The target is 7,8-dihydroneopterin aldolase from Kordiimonadaceae.

Target sequence: MADDDLNRATIVPLPARPGLRRVFVRNYTAQARIGVWDHEKQAPQPVRISVDLSVLENGPHHGDELDGVVCYQDVVDTIDFILAGGHIQLVETLAERIAEQTLCDRRVVSVRVMVEKTTAVDGADSVGVEIERHRRA

Starting antibody Fv, with heavy (HC) and light (LC) chains each numbered sequentially: VH: QVQLVQSGAEVKKPGSSVKVSCKASGGEFSKGSRILSWVRQAPGQGLEWMGGILGITGLTNYAQKFQGRVTITADESTSTAYMELSSLRSEDTAVYYCARARRGLYMDVWGQGTTVTVSS VL: DIQMTQSPSSVSTSVGDRVTITCRASQDIIYKFAWYQQKPGKAPKLLIYDASKLMSGVPSRFSGSGSGTDFTLTISTLQPEDFATYYCQQGDVDENTFGGGTKVDIK

Structure prediction before any mutation:
């Protein structure tokens, strides 16, 4: 060993890490039964939903086949299914449900969800929440 | 090229339960997003949506009419969904269909149907 | 709940005729609306999604139109294989709801 070994630790190789792909839906508009106020409970209102996933890659592309990848249509289907499930009081609750459901896919490492009400506050383009959630170890 | 194959016909007594299976094959049952819905049709009647499941997560939506009597489950390892209807009555006699739904609505692939007859 | 009223409930008609089926919703349907065809003893078949878009393999004699509360399925020149029952469907933010069906019979 060289003189440097008297003053430093053994070099340990970093573990190999899989690549990540981002899959996203931006500004998906939908009608939602959402909100705590009486007028919100009587009719749906427009919402704008954005979802960004970080997804594990399993090496090269899957030969231009859908069945090997997480795709954005699956995210849209998940959003629509959650919205069809009845009234949700808080935009944060909707965001958490979308995050929770998308993280059930083990290939998804993290998700960022933004939910906006676009007509709730006069003068504001939108109001809402954005959350980020990671798969726990 | 997704295909949905359902379990066979059943004859049941009032007050009992029935569990119908729906196995997806071909185009692969998606773990992230595939929605399976259940629709029934009584003899000479129209179509009636019962509920659906988001296949990978097990999240369910049920029609209000069936809330409390229907349970929809999925087994991702076998690409199979199940619909169980309890406390059967004679008016539950129907053909029960499973279908893949896109965008929460558009049922573009249907099973062959399962006839359930409820009689004393 | 959104209620769907489909009319007529049945029609007797001849090959070559134009057939028009209507579906009226109790509230505005914003963007998720479909038409299905069902033949006796068979599962339904999706014909039209998003109110007016034909599924792959559906003949161009079928067309859908409408928005809001009023939707129409038209068969421009009826063929022998078109004798069936037709259902509309909606699924905005509520439960999926089908119309009562329209039976198209040979005269």
């Amino acid at each position: 060993m060289a003189d440097d070994d008297l003053n430093r630790a053994t070099i340990v190789p970093l573990p190999a890490r899989p690549g990540l792909r981002r899959v996203f839906v931006r500004n998906y508009t939908a009608q939602a039964r959402i909100g705590v106020w009486d007028h919100e409970k009587q009719a749906p209102q427009p919402v704008r939903i954005s979802v960004d996933l970080s997804v594990l890659e399993n090496g090269p592309h899957h030969g231009d086949e859908l069945d090997g990848v997480v795709c954005y249509q699956d995210v849209v289907d998940t959003i629509d299914f959650i919205l069809a499930g009845g009234h949700i009081q808080l935009v944060e609750t909707l965001a958490e449900r979308i995050a929770e459901q998308t993280l059930c896919d083990r290939r998804v490492v993290s998700v960022r969800v933004m939910v906006e009400k676009t007509t709730a506050v006069d003068g504001a383009d939108s109001v809402g929440v954005e959350i980020e959630r990671h798969r726990r170890a | 090229q997704v295909q949905l194959v359902q379990s066979g016909a059943e004859v049941k007594k009032p007050g009992s339960s029935v569990k119908v299976s729906c196995k997806a094959s071909g185009g692969e049952f998606s773990k992230g997003s595939r929605i399976l819905s259940w629709v029934r049709q009584a003899p000479g009647q129209g179509l009636e949506w019962m509920g659906g499941i988001l296949g990978i997560t097990g999240l369910t939506n049920y029609a209000q009419k069936f809330q409390g009597r229907v349970t929809i489950t999925a087994d991702e390892s076998t690409s199979t969904a199940y619909m169980e209807l309890s406390s059967l009555r004679s008016e539950d006699t129907a053909v029960y269909y499973c279908a893949r739904a896109r965008r929460g609505l558009y049922m573009d692939v249907w099973g062959q149907g399962t006839t359930v007859t409820v009689s004393s | 709940d959104i209620q769907m009223t489909q009319s007529p409930s049945s029609v007797s008609t001849s090959v070559g005729d134009r057939v028009t089926i209507t579906c009226r919703a109790s509230q505005d349907i914003i963007y998720k609306f479909a038409w299905y065809q069902q033949k006796p003893g068979k599962a339904p078949k999706l014909l039209i999604y998003d109110a007016s878009k034909l599924m792959s393999g559906v003949p161009s004699r079928f067309s859908g139109s409408g928005s809001g509360t009023d939707f129409t399925l038209t068969i421009s020149t009826l063929q022998p294989e078109d004798f069936a029952t037709y259902y509309c469907q909606q699924g905005d933010v509520d439960e999926n709801t089908f119309g009562g069906g329209t039976k198209v019979d040979i005269k």

All structures and effects on binding described here are computed rather than measured, and they may be mistaken.

The first candidate, HC L59M+R103V, outperforms the starting design in silico. In CDR-H2, the methionine keeps the leucine's contacts with target F81 and Q101 and also reaches I82. In CDR-H3, the valine retains the backbone hydrogen bond to target D77 and adds a contact with Q73. Either swap could be responsible, and both enter the template, the design on which later candidates are built.

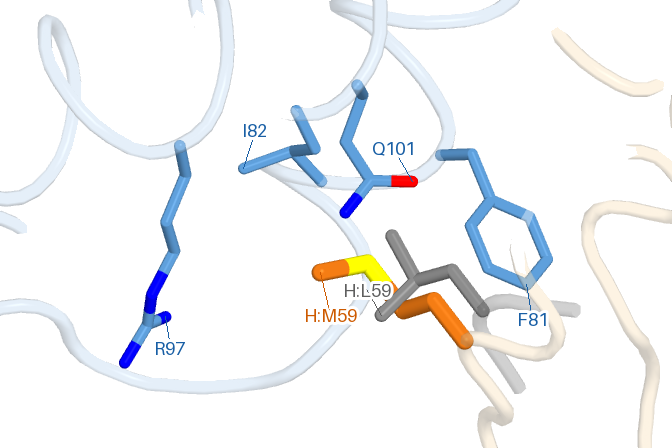
HC L59M near target F81, I82, R97 and Q101, with the old side chain gray, the new one orange and target residues blue. Each close-up shows one of several predicted models, with close polar atoms joined by dashes; a bond that most other predictions lack is treated as absent in the text.

HC T57I is inferior to the template by the score. This CDR-H2 threonine hydrogen-bonds to target Q101 and rests against C104, whereas isoleucine keeps only the C104 contact. Losing the hydroxyl, and with it the link to Q101, is the likely cost.

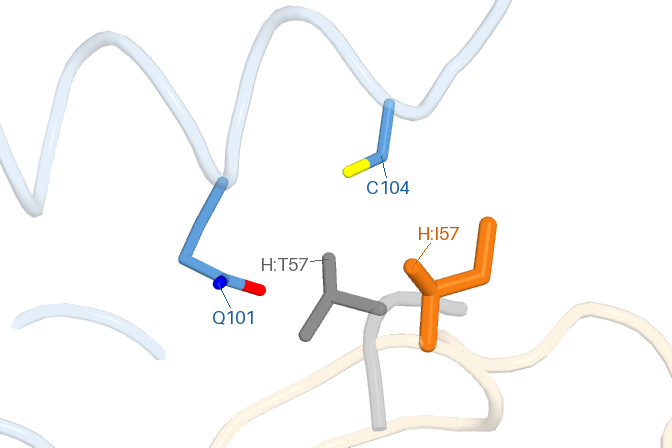
HC T57I beside target Q101 and C104.

Also in CDR-H2, HC N61L is expected to hurt. The asparagine touches target F81 and hydrogen-bonds to its backbone. Leucine spreads across F81, A84 and G85 but has no polar group to offer, and the wider contact apparently does not repay the missing bond.

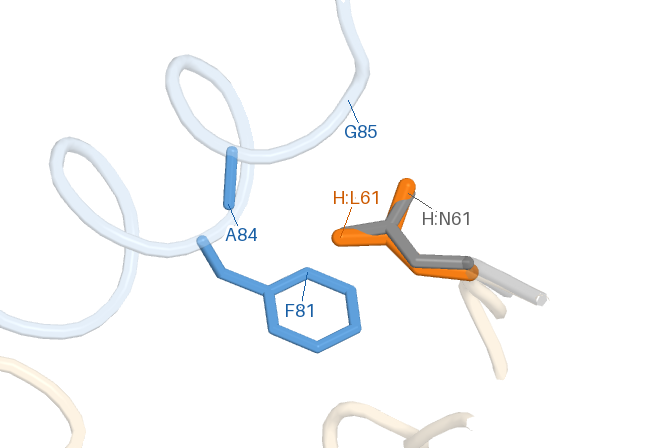
HC N61L with target F81, A84 and G85.

With HC I35K, the design underperforms by a wide margin in silico. The CDR-H1 isoleucine sits against target D77 and F81, while lysine touches only F81 and makes no salt bridge to the aspartate. This spot seems to need a snug nonpolar side chain despite the nearby acid.

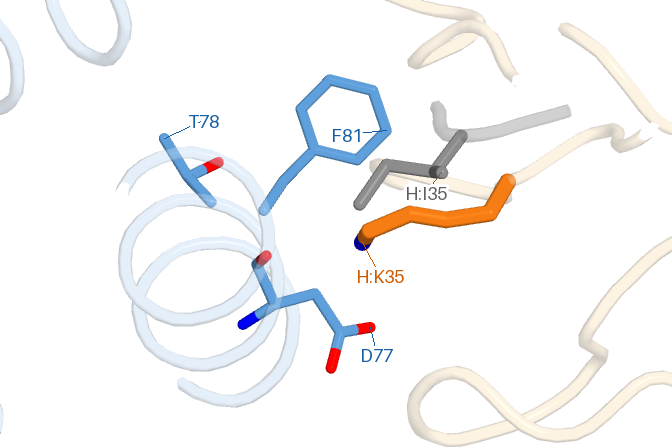
HC I35K near target D77, T78 and F81.

HC R34F+M59L comes out inferior by the score. The CDR-H1 arginine forms salt bridges with target D74 and D105, albeit close to the like charge of R107, and phenylalanine finds no lasting partner. Leucine at HC 59 gives up target I82. The lost salt bridges are a plausible cause, though the swaps are not separated here.

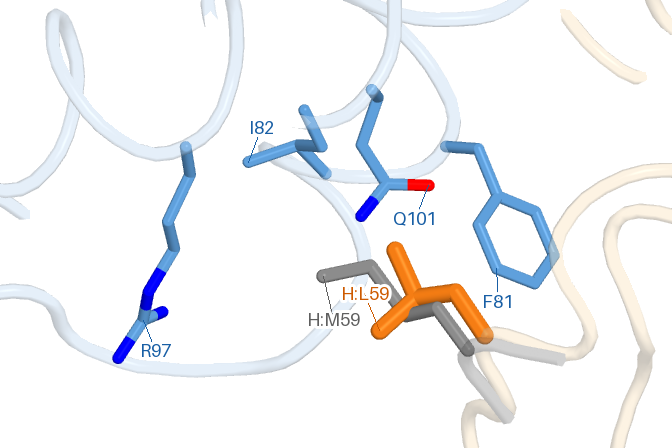
HC M59L with target F81, I82, R97 and Q101.

Combining HC N61L+R102N with LC D94Y is expected to hurt, and the antibody shifts on the target. HC 61 again loses its bond to the target F81 backbone, and the CDR-H3 asparagine keeps none of the arginine's salt bridges to target D74 and D77. In CDR-L3, tyrosine settles against target F81 and A84, with a main-chain hydrogen bond to A84, where aspartate only grazed the surface. That gain does not rescue the combination.

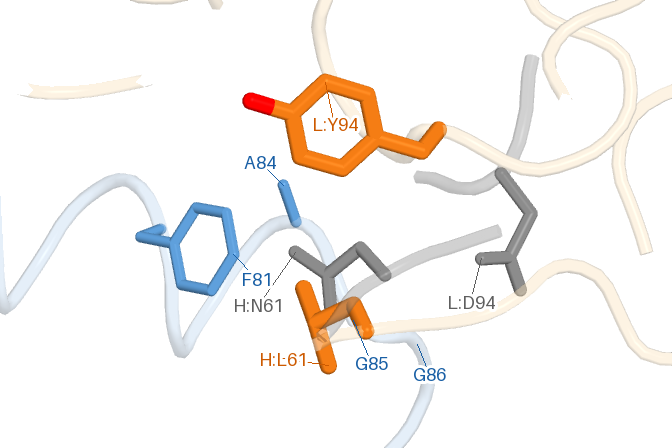
HC N61L and LC D94Y with target F81, A84, G85 and G86.

HC K31H+R34N+N61I is far inferior by the score, again with a shifted pose. In CDR-H1, histidine only brushes target D67, which the lysine lay against, and asparagine loses the salt bridges to target D74 and D105. Isoleucine at HC 61, like leucine, covers more surface without bonding to the target backbone. Several polar losses coincide, so none can take the blame alone.

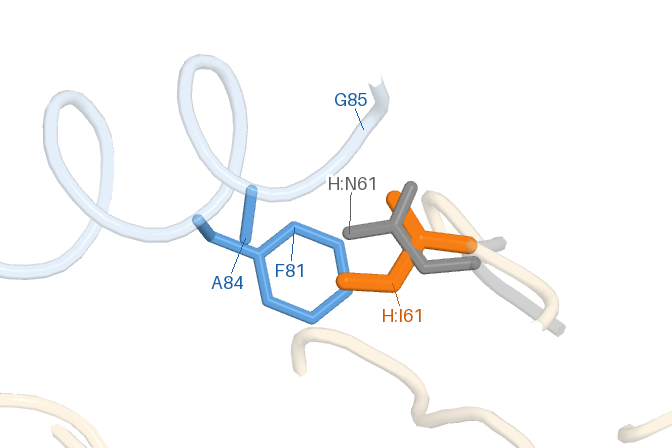
HC N61I beside target F81, A84 and G85.

HC R34N+T57W+M59T underperforms badly in silico. The swaps remove the arginine paired with target D74 and D105, replace the hydroxyl facing Q101 with a bulky ring, and shorten the side chain lying over F81 and I82. No reliable binding pose emerges, so the new contacts cannot be read.

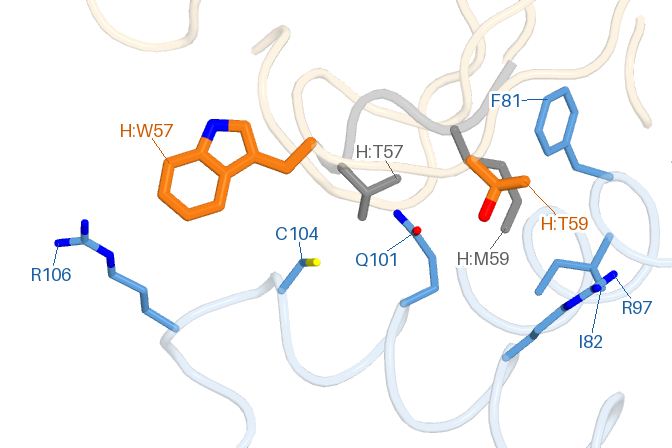
HC T57W and M59T near target F81, I82, R97, Q101, C104 and R106.

HC L54V with LC Y31F is about level with the template by the score. The smaller CDR-H2 valine stays on target F81 but no longer reaches Q101. In CDR-L1, phenylalanine extends the tyrosine's contact with target Q31 along the strand to T29 and A30. The swaps may be individually neutral or may cancel, and neither is carried forward.

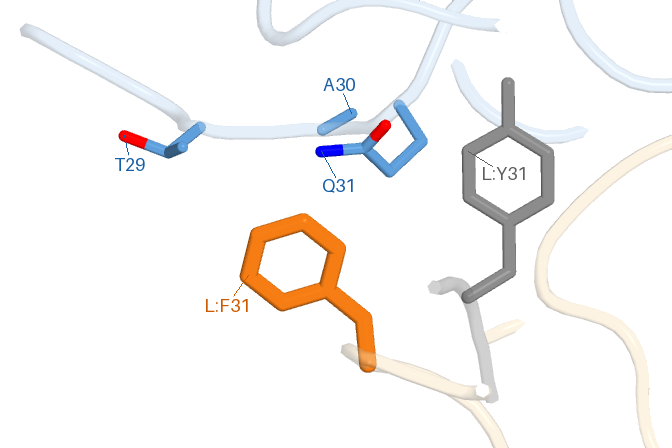
LC Y31F with target T29, A30 and Q31, the old binder laid onto the new pose.

In CDR-H2, HC G52I is expected to hurt. Glycine scarcely meets target F81, and isoleucine makes real contact with it, but the hydrogen bond from HC N61 to the F81 backbone disappears. The added bulk probably disturbs an already close fit.

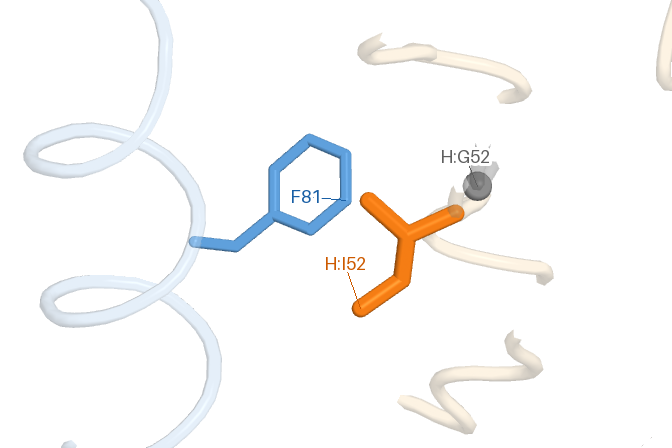
HC G52I next to target F81.

HC L54I+M59L+G104R proves superior by the score. Both CDR-H2 residues stay on target F81, although HC 54 loses target Q101 and HC 59 loses I82. In CDR-H3, where glycine only skirted target D77 and D80, arginine hydrogen-bonds to Y28 and uses its backbone to bond to D77. These new bonds are an appealing explanation, but the arginine is not tested alone. All three swaps pass into the template.

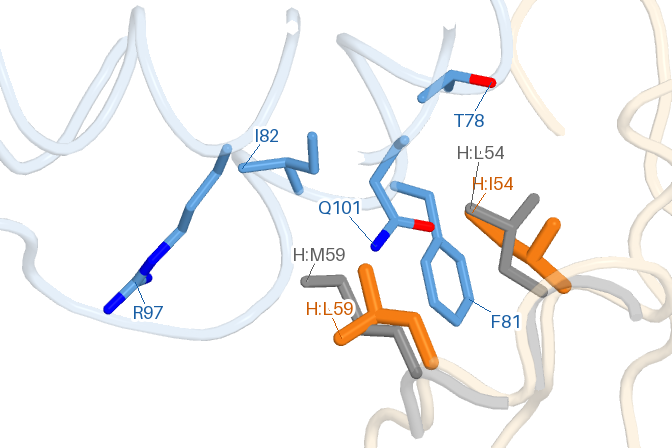
HC M59L and L54I with target T78, F81, I82, R97 and Q101.

HC G32A+L105V falls far below this template in silico. The CDR-H1 glycine lies just within reach of target D74, D105 and R107, and the CDR-H3 leucine leans on target D80. Neither replacement holds a steady contact. Valine may be too short, or alanine may alter a loop shape that glycine allows.

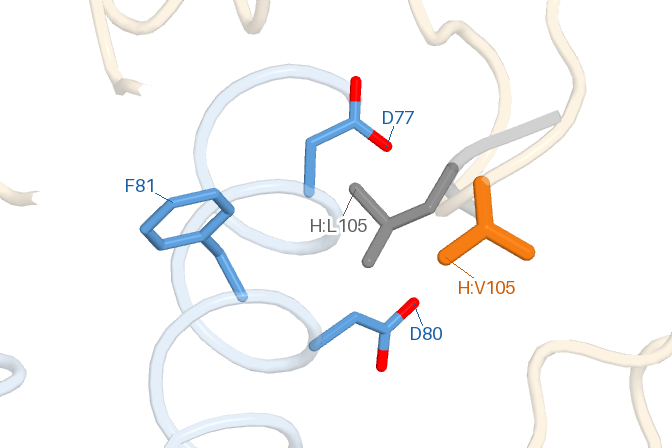
HC L105V near target D77, D80 and F81.

HC G32K+I54D together with LC K32H is inferior by the score. The new HC lysine finds no partner among the nearby target acids, and the aspartate puts a charge against the nonpolar ring of target F81. In CDR-L1, histidine loses the lysine's salt bridge to target D80. HC R34 also lets go of target D74, so the cost could have several sources.

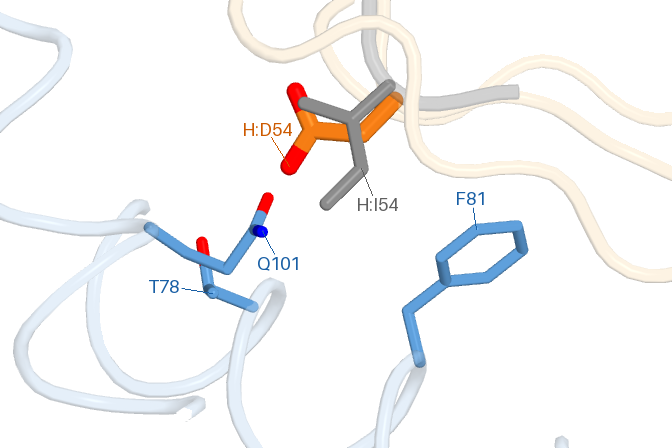
HC I54D with target T78, F81 and Q101.

HC L59I+R104M is expected to hurt considerably. Isoleucine touches target F81 and Q101 just as leucine does. Methionine keeps the backbone bond to target D77 but loses the hydrogen bond to Y28, and it removes a positive charge near target D77 and D80. That may matter, as may branching at HC 59, but the contacts do not fully explain so large a drop.

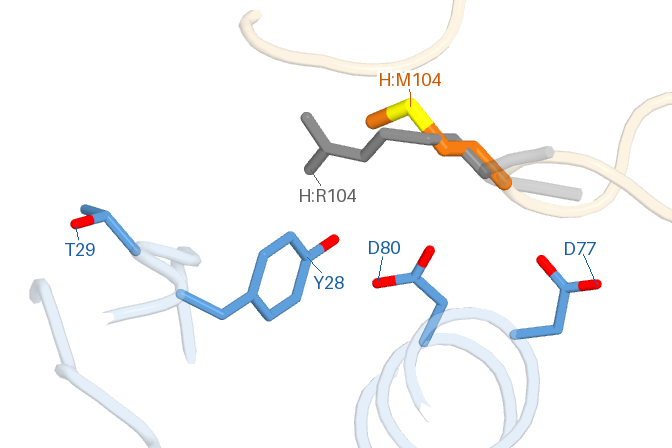
HC R104M with target Y28, T29, D77 and D80.

HC I53L+T57F with LC I30L strongly underperforms in silico. HC 53 remains at the fringe of target F81. Phenylalanine at HC 57, like isoleucine earlier, keeps target C104 and forfeits the bond to Q101. In CDR-L1, the leucine loses target Q31, and neighboring LC Y31 also comes off that strand. Both chains give up contacts, and either could account for the result.

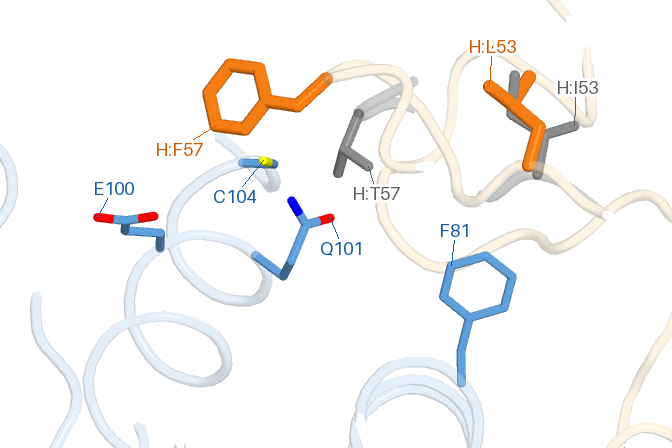
HC T57F and I53L with target F81, E100, Q101 and C104.

HC T57S is expected to help and joins the template. Serine preserves the hydrogen bond to target Q101 and the contact with C104. Meanwhile HC I56 gains contact with target C104, and HC K31 forms a salt bridge with target D67. Dropping the methyl while keeping the hydroxyl may let the loop settle more closely.

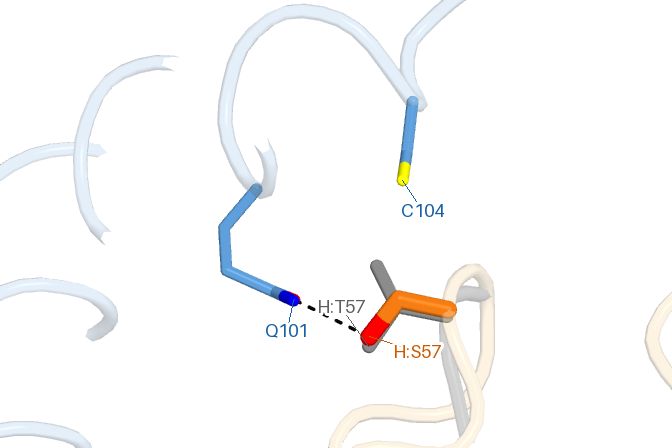
HC T57S beside target Q101 and C104.

This last template is the best design of the run and is far superior to the start by the score, with a confidently predicted interface. It carries HC L54I+T57S+R103V+G104R, with HC 59 back at its original leucine.

Final sequence: VH: QVQLVQSGAEVKKPGSSVKVSCKASGGEFSKGSRILSWVRQAPGQGLEWMGGIIGISGLTNYAQKFQGRVTITADESTSTAYMELSSLRSEDTAVYYCARARVRLYMDVWGQGTTVTVSS VL: DIQMTQSPSSVSTSVGDRVTITCRASQDIIYKFAWYQQKPGKAPKLLIYDASKLMSGVPSRFSGSGSGTDFTLTISTLQPEDFATYYCQQGDVDENTFGGGTKVDIK

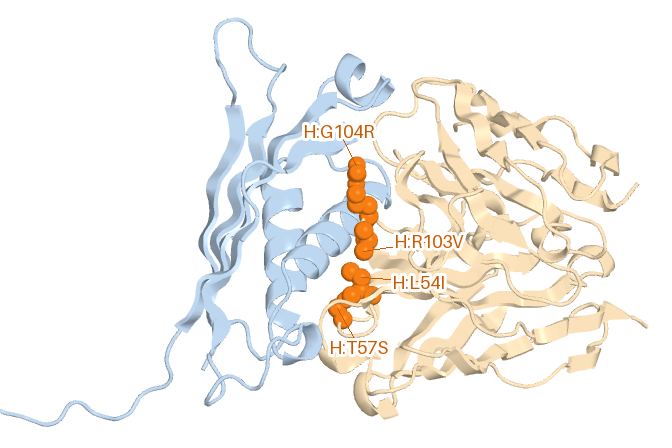
The final complex, with the target pale blue, the binder pale orange and side chains that differ from the start as orange spheres.

Against this target, the predictions favor a closely fitted nonpolar patch around target F81, supplied by HC I35, I54 and L59. Methionine also serves at HC 59, but charge at HC 35 and bulk at HC 52 are disfavored. The patch is best flanked by specific hydrogen bonds, from asparagine at HC 61 to the target F81 backbone and from a small hydroxyl residue at HC 57, preferably serine, to target Q101. Single swaps support both preferences.

The predictions also favor positive side chains facing the target's acidic helical surface: HC K31 at target D67, HC R34 at D74, HC R102 at D74 and D77, and LC K32 at D80. This evidence comes from combined swaps and is less certain for any one position. In CDR-H3, HC V103 and R104 hold target D77 through their backbones and HC L105 lies against D77 and D80, though the bond from HC R104 to target Y28 is not seen in the final model. LC I30, Y31 and V93 cover target Q31, and LC D94 pairs with target R33. The main thing to avoid, as far as these predictions go, is trading a well-placed hydrogen bond or salt bridge for extra hydrophobic surface.